# A nanobody against a Clostridial BadM/Rrf2 family regulator

The starting design was a nanobody (VHH) that sat side-on against its target, a BadM/Rrf2 family transcriptional regulator from Clostridia, with CDR3 running along an exposed strand. All structures and binding effects described here were predicted by computer, not measured.

Target sequence, possibly one domain of the protein: MRLTQASDYALRIVLHLSKKKGVVVEADTISEEEKIPKRFLLKICRDLIKAGIIESARGKNGGYVLAKNPEDITMKDVILAVEGTLALNRCQIDPSACSKRATGYCAVHKAFSSVMEIVAKEFEKYNFAELAKMDGN

Starting nanobody: QVQLVESGGGLVQPGGSLRLSCAASGSIASLRVVGWYRQAPGEQRESVASMLSDGSTNYADSVKGRFTISRDNAKNTVALQMNSLKPEDTAVYYCHALERRRYYAELYWGQGTQVTVSS

Predicted structure:
């Protein structure tokens, strides 16, 4: 299984904001404290905004704030917001790489889909209220 | 367009109490977040206490157990009860609000009220 660096950064961003719900945090502060390059941070935040996980805040001392309560945000929500889907191998990620062996291919893809359902369910178990309590609090 | 007006600041001795109040021009029940920030001279503005629309609260570590935020939706007011005041609590205190717009959130600030804690 492969999760990109975008998922790692997205999880850090959401965790940072979850520790102080309702508090607006400037992009520079998140970039410095979570060690996320600012250009990458801004890109990931657009994905999180599109998914309704965070909001941009305009005005003096603007930045980002959670759009939902941390207990309503799971690791699955955040990962899917930036990845679009969960995949275990190249065949799942790039369908054009798949061979034309329909019977064997269907069985392998079915097995991977079942495994990915289990992985997705495990990510659903972790909400950001619980993660914030676990993270050195 | 939300206007915020603070009151209740003043001079108090260490260990004393003050209650700050913030009157809003619009309904605070519709605001996503209401709360208080403070700024000491030469420092950046920092969050002190906030309350979300569902009533959940967040406090700075330095004020937990001493300060209590509350709101009265009927009177459109937000209050900050400050107990066991210390000299390091000396600052200008700002009421703030976060209003959800369709595509972003809007920040509003009051003009501030001075709190001075000294003997």
């Amino acid at each position: 299984m492969r999760l990109t660096q975008a998922s790692d950064y997205a999880l850090r961003i959401v965790l940072h904001l979850s520790k102080k719900k309702g508090v607006v945090v400037e992009a520079d502060t998140i970039s410095e404290e979570e060690k996320i390059p600012k250009r990458f941070l801004l890109k990931i935040c657009r994905d999180l905004i599109k998914a309704g996980i965070i909001e941009s805040a305009r005005g003096k001392n603007g930045g980002y704030v959670l759009a939902k309560n941390p207990e309503d945000i799971t690791m699955k929500d955040v990962i899917l917001a930036v990845e679009g889907t969960l995949a275990l191998n190249r065949c799942q990620i790039d369908p054009s790489a798949c061979s034309k062996r329909a019977t064997g291919y269907c069985a392998v893809h079915k097995a991977f889909s079942s495994v990915m359902e289990i992985v997705a369910k495990e990510f659903e178990k972790y909400n950001f209220a619980e993660l914030a309590k676990m993270d050195g609090n | 367009q939300v206007q915020l007006v603070e009151s209740g600041g003043g001079l108090v001795q260490p260990g004393g109490s003050l209650r700050l109040s913030c009157a809003a021009s619009g309904s605070i029940a519709s605001l996503r977040v209401v709360g208080w920030y403070r700024q000491a001279p030469g420092e950046q503005r920092e969050s002190v206490a906030s309350m979300l629309s569902d009533g959940s609260t967040n406090y700075a570590d330095s004020v937990k157990g001493r300060f209590t935020i509350s709101r009265d939706n009927a009177k459109n007011t937000v209050a900050l009860q400050m107990n066991s005041l210390k000299p390091e609590d000396t600052a200008v205190y700002y009421c703030h609000a976060l209003e959800r717009r369709r595509y972003y959130a809007e920040l509003y600030w009051g003009q501030g009220t001075q709190v001075t804690v000294s003997s």

Numbering runs sequentially along each chain, with no antibody scheme, and every change refers to the nanobody.

In CDR3, Ala105 and Leu107 made backbone hydrogen bonds to the target's Ser56–Arg58 stretch, while Leu98 lay on the target's Val24 and Val65. Arg100 of CDR3 and Arg32 of CDR1 both formed salt bridges with the target's Glu55. To one side, the nanobody's Val33, Leu52 and Asn58 rested against the target's Lys20–Gly22 loop. Each step was made on the working design, the best so far, and compared with it.

## CDR3 along the target's strand

The first step, S56Q with L107G, gave a predicted loss in affinity. Ser56 in CDR2 had only grazed the target's Lys21, whereas Leu107 had lain against the target's Val24, Ala57, Arg58 and Gly59 and shared a backbone hydrogen bond with Arg58. The variant could not be placed reliably. Glycine removes that packing and loosens the backbone, making it the likelier cause, though the changes were not separated. Neither was kept.

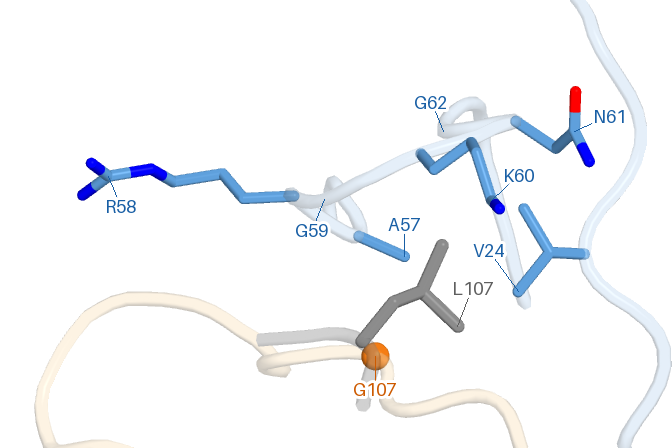
L107G beside the target's Val24 and Ala57–Gly62, with the old side chain in gray, the new one in orange and target residues in blue. These views use one predicted model apiece and draw its polar contacts as dashes; the discussion ignores those that don't recur across predictions.

With R100M, predicted affinity was far lower. Arg100 had paired with the target's Glu55 and hydrogen-bonded to the backbone of its Ala67. Methionine is long and flexible too, but has neither the charge nor the hydrogen-bond donors. No convincing pose emerged, suggesting that this polar anchor helped locate CDR3, and the arginine stayed.

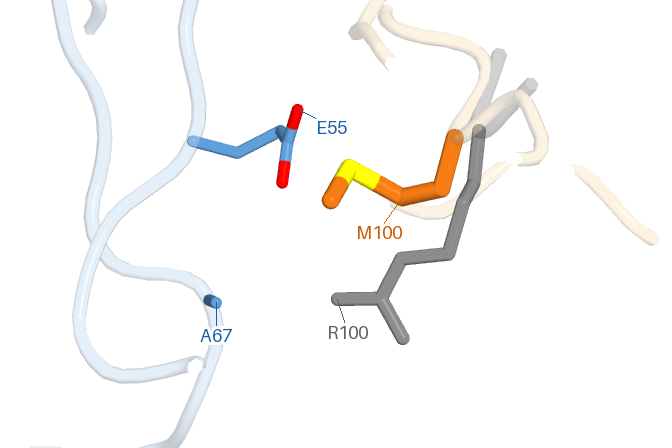
R100M with the target's Glu55 and Ala67.

L52W and L107W together made what was expected to be a much looser binder. Leu52 in CDR2 had rested on the target's Lys21 and Gly22, and Leu107 between its Val24 and the strand. With tryptophans at both sites, the model found no dependable arrangement. Either large, rigid ring could have held the surfaces apart, and both leucines remained.

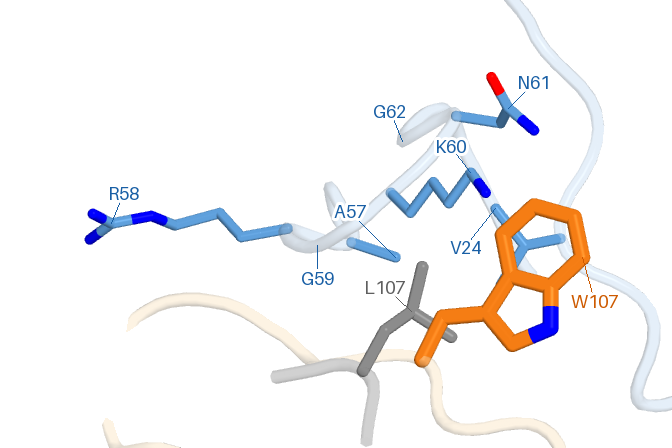
L107W near the target's Val24 and Ala57–Gly62.

L107Q left predicted affinity essentially unchanged. The glutamine still lay against the target's Val24 and Ala57 and hydrogen-bonded to the backbone of Arg58 and Asn61, but no longer packed on Arg58 or Gly59. In the nanobody framework, Trp109 lost its hydrogen bond to the backbone of the target's Lys60, while Arg45 was relieved of an unfavorable approach to that same lysine. The gains and losses apparently canceled, so the starting sequence remained the working design.

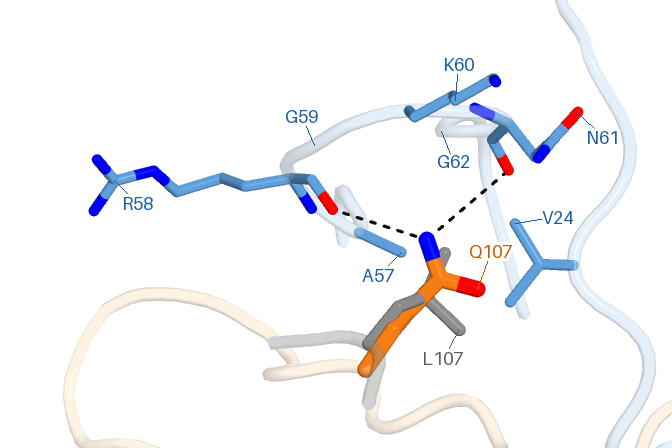
L107Q with the target's Val24, Ala57, Arg58 and Asn61 among its neighbors.

## The Val65 patch and the Lys21 loop

For R32F, predicted affinity was higher. Arg32 in CDR1 gave up its salt bridge to the target's Glu55 and its hydrogen bond to the Leu66 backbone, and the phenylalanine settled on the target's Val65 and Ala67. The nanobody's Arg100 now also packed against Glu55. My reading is that one arginine was enough for that glutamate, and that a ring made better use of the nonpolar surface beside it. R32F was carried forward.

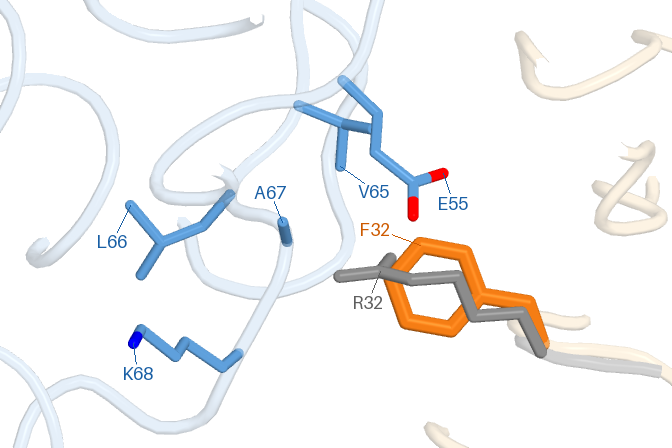
R32F with the target's Glu55 and Val65–Lys68.

S56Y with T57Y produced a binder modelled as about as tight as the working design. Both CDR2 residues had only brushed the target's Lys21. Tyr56 came to lie against that lysine, while Tyr57 found no consistent partner. Extra aromatic surface at this rim seemed to buy little, and the pair was set aside.

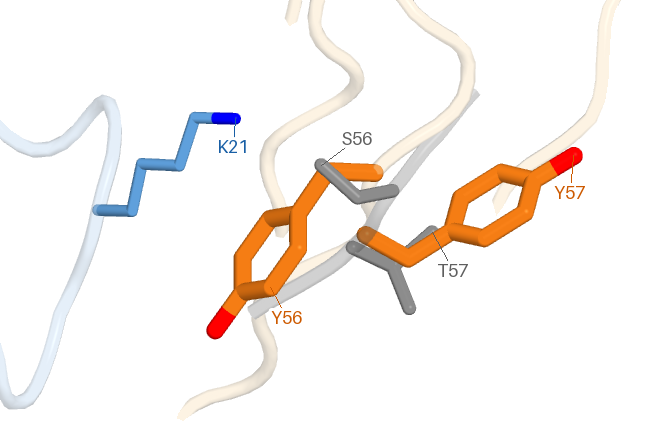
S56Y and T57Y beside the target's Lys21.

L98S brought a large predicted loss in affinity. Leu98 in CDR3 had covered the target's Val24 and Val65, and with serine there the complex had no trustworthy pose. A small hydroxyl side chain would leave a gap over those valines and offer them nothing nonpolar, which probably explains the result. The leucine was retained.

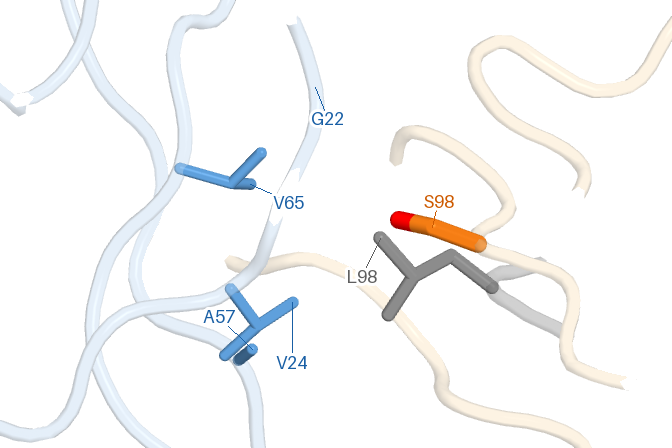
L98S facing the target's Gly22, Val24, Ala57 and Val65.

## The strand edge and the CDR2 rim

L107Q was tried again, now alongside Phe32, and predicted affinity rose. Leu107 had been packing on the target's Val24, Arg58 and Gly59, with a backbone hydrogen bond to Arg58. Gln107 instead lay on Ala57 and hydrogen-bonded to the backbone of Arg58, Lys60 and Asn61. Elsewhere, the nanobody's Ser50 replaced Leu52 against the target's Gly22, and Trp109 again lost its bond to Lys60.

An amide on a flexible stem suits a loop with exposed backbone groups, and its fuller engagement here may explain why the same change had earlier made no difference. L107Q joined the working design.

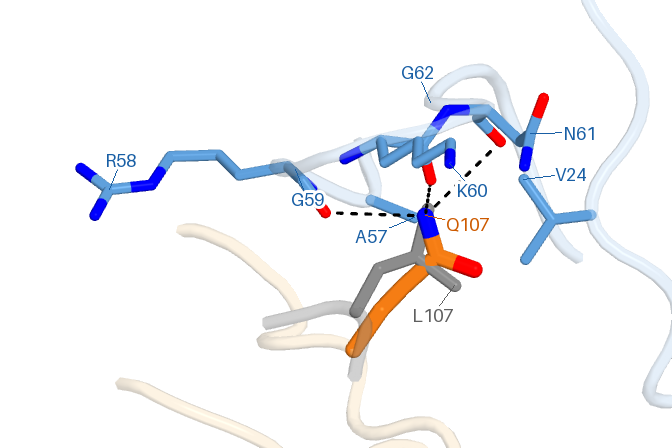
L107Q in the Phe32 background, with the target's Val24 and Ala57–Gly62.

N58G combined with A105V gave a binder expected to be tighter. In CDR2, Asn58 had leaned on the target's Lys20 and Lys21, and the glycine kept only a glancing contact with Lys21. In CDR3, Val105 preserved the alanine's packing on the target's Ala57 and backbone bond to its Ser56, and also reached Glu55. The backbone bond from position 105 to the target's Arg58 was lost, as was Arg100's packing on Glu55.

Valine favors an extended backbone and adds a little nonpolar surface, while removing the asparagine may have let CDR2 settle differently. The credit could not be divided, and both changes were kept.

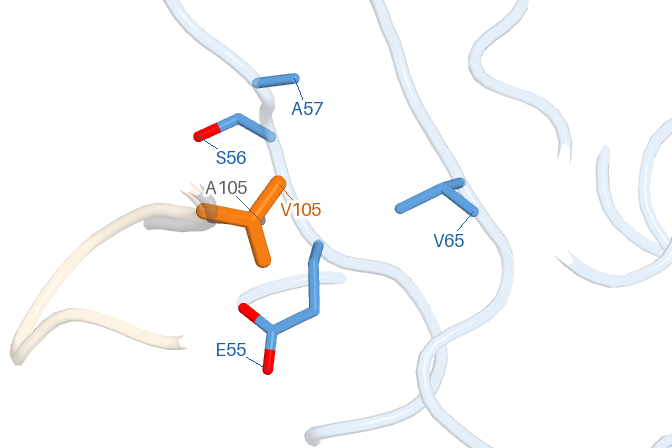
A105V against the target's Glu55, Ser56, Ala57 and Val65.

T57Q made no real difference to predicted affinity. By now the nanobody's Thr57 was hydrogen-bonding to the target's Lys21 through its own backbone, and glutamine did the same. A main-chain contact can be largely indifferent to the side chain, as this one appeared to be. Threonine stayed.

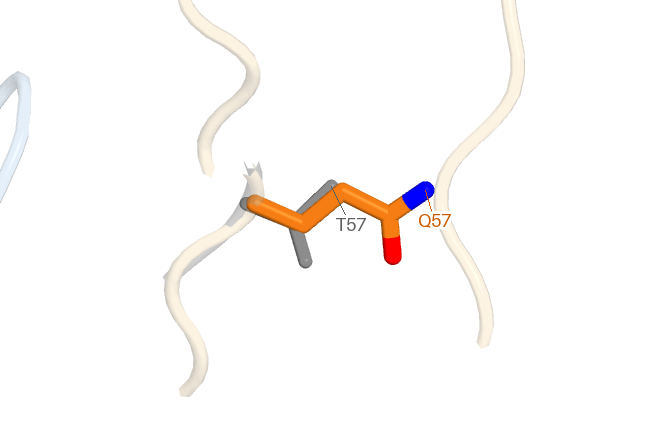
T57Q, with no target residue near enough to be drawn.

With F32I and V105L, predicted affinity fell far below that of the working design. Phe32 had been resting on the target's Ala67, whereas isoleucine merely skimmed Glu55. Leu105 kept the valine's contacts and even restored the backbone bond to the target's Arg58. Over in CDR2, however, Ser50, Ser56 and Thr57 lost their respective contacts with the target's Gly22, Asn69 and Lys21.

Losing the ring or enlarging residue 105 may have tilted the whole nanobody, so that a sound local fit concealed a cost farther away. Both changes were dropped.

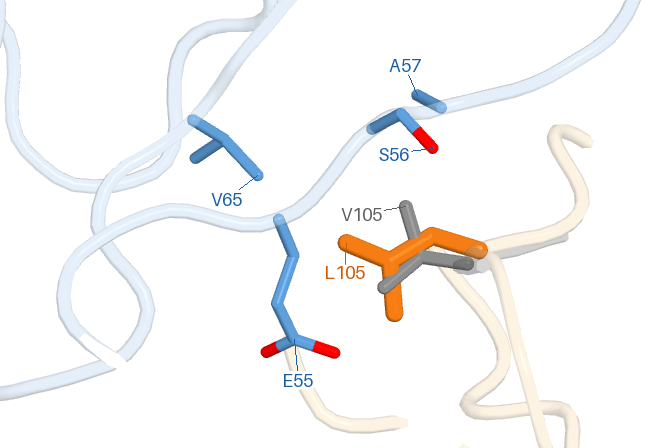
V105L against the target's Glu55–Ala57 and Val65.

Y104D yielded a binder predicted to hold about as well as the working design. Tyr104 in CDR3 had lain against the target's Arg58. Aspartate kept that contact and added a salt bridge, and the nanobody's Gln107 picked up the target's Val24. An exposed ion pair must compete with water, so it may only have made up for the lost ring. The change was not adopted.

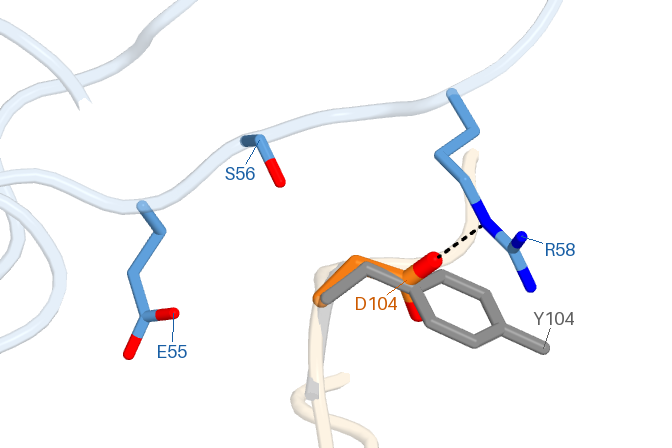
Y104D with the target's Glu55, Ser56 and Arg58.

## Around Gly22, Val24 and Ala57

L98Y with Y103V caused a steep predicted loss in affinity. Leu98 had occupied the patch formed by the target's Val24 and Val65, while Tyr103, also in CDR3, had hardly reached the target's Ser56. No reliable complex was found. Taken with the serine result, this suggests that position 98 needed a nonpolar side chain of about leucine's size, although Y103V might also have disturbed the loop. Neither was kept.

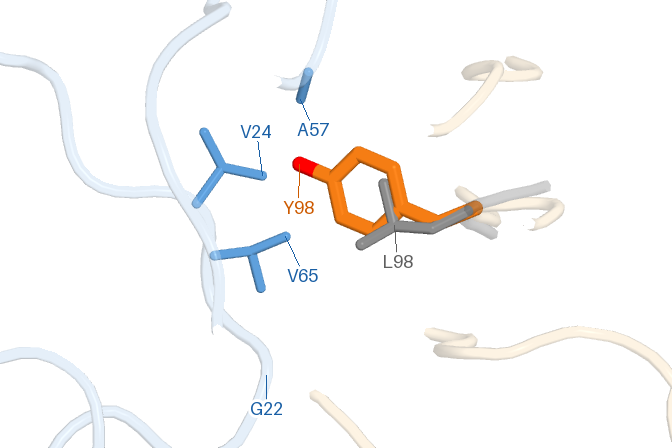
L98Y facing the target's Gly22, Val24, Ala57 and Val65.

For Q107N, predicted affinity was lower. Gln107 had packed on the target's Ala57 and hydrogen-bonded to the backbone of Asn61. Asparagine, one methylene shorter, made only faint contact with these and with the target's Val24 and Arg58. It was probably too short to bond as glutamine did and too polar to pack as leucine had. Glutamine remained.

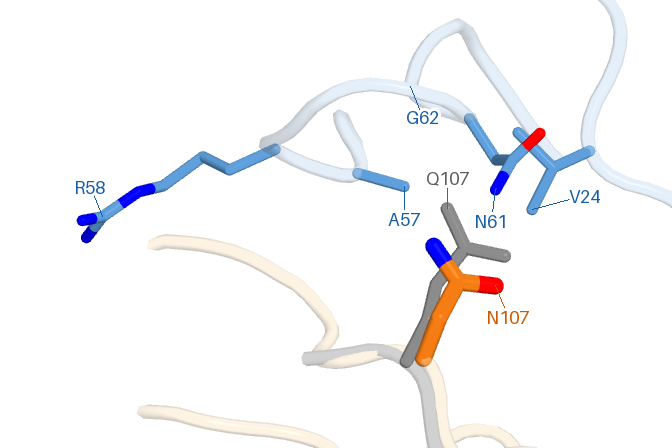
Q107N with the target's Val24, Ala57, Arg58, Asn61 and Gly62.

V33N produced a binder modelled as far looser. Val33 in CDR1 had sat on the target's Gly22, and asparagine kept that packing while adding a hydrogen bond to the glycine's backbone. The contacts alone did not explain the loss. Burying an amide may have cost more than the bond repaid, or the branched valine may have supported the nanobody's own structure. Valine was retained.

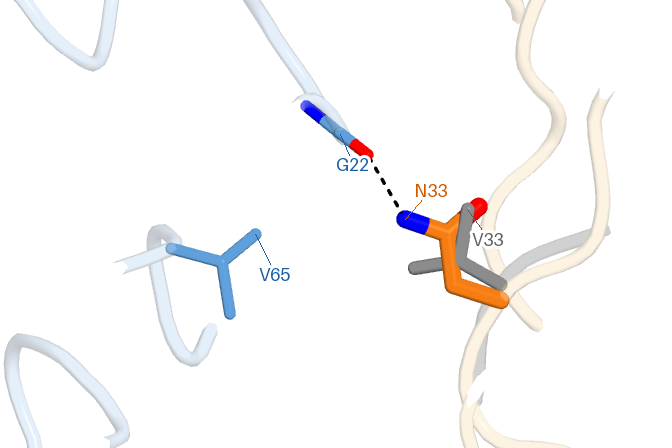
V33N with the target's Gly22 and Val65.

## The interface as a whole

The best design carried R32F, N58G, A105V and L107Q. It was predicted to bind far better than the start, with moderate confidence in the modelled interface.

Final nanobody: QVQLVESGGGLVQPGGSLRLSCAASGSIASLFVVGWYRQAPGEQRESVASMLSDGSTGYADSVKGRFTISRDNAKNTVALQMNSLKPEDTAVYYCHALERRRYYVEQYWGQGTQVTVSS

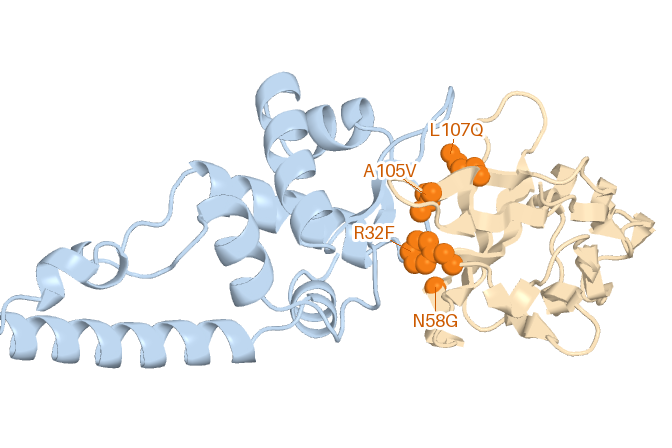
The final complex, with the target in pale blue, the nanobody in pale orange and side chains that differ from the start as orange spheres.

The predictions favored a nonpolar center with well-placed polar anchors. That meant leucine at nanobody position 98 over the target's Val24 and Val65, valine at 33 on its Gly22, and phenylalanine at 32 on its Ala67. Arginine at 100 served the target's Glu55 and Ala67 backbone. Along the strand, the models preferred a glutamine at 107, long enough to reach the backbone of the target's Asn61, and a compact valine at 105, though its benefit was seen only together with Gly58 in CDR2.

The rim was more forgiving, with little predicted effect from tyrosines at nanobody positions 56 and 57, glutamine at 57 or aspartate at 104. The predictions argued against removing the charge at 100, putting small polar residues at 33 or 98, and shortening the amide at 107. Less certainly, since these came in paired changes, they disfavored bulkier residues at 52, 98, 105 and 107, glycine at 107 and loss of the ring at 32. An added hydrogen bond or salt bridge did not by itself secure better predicted binding to this target.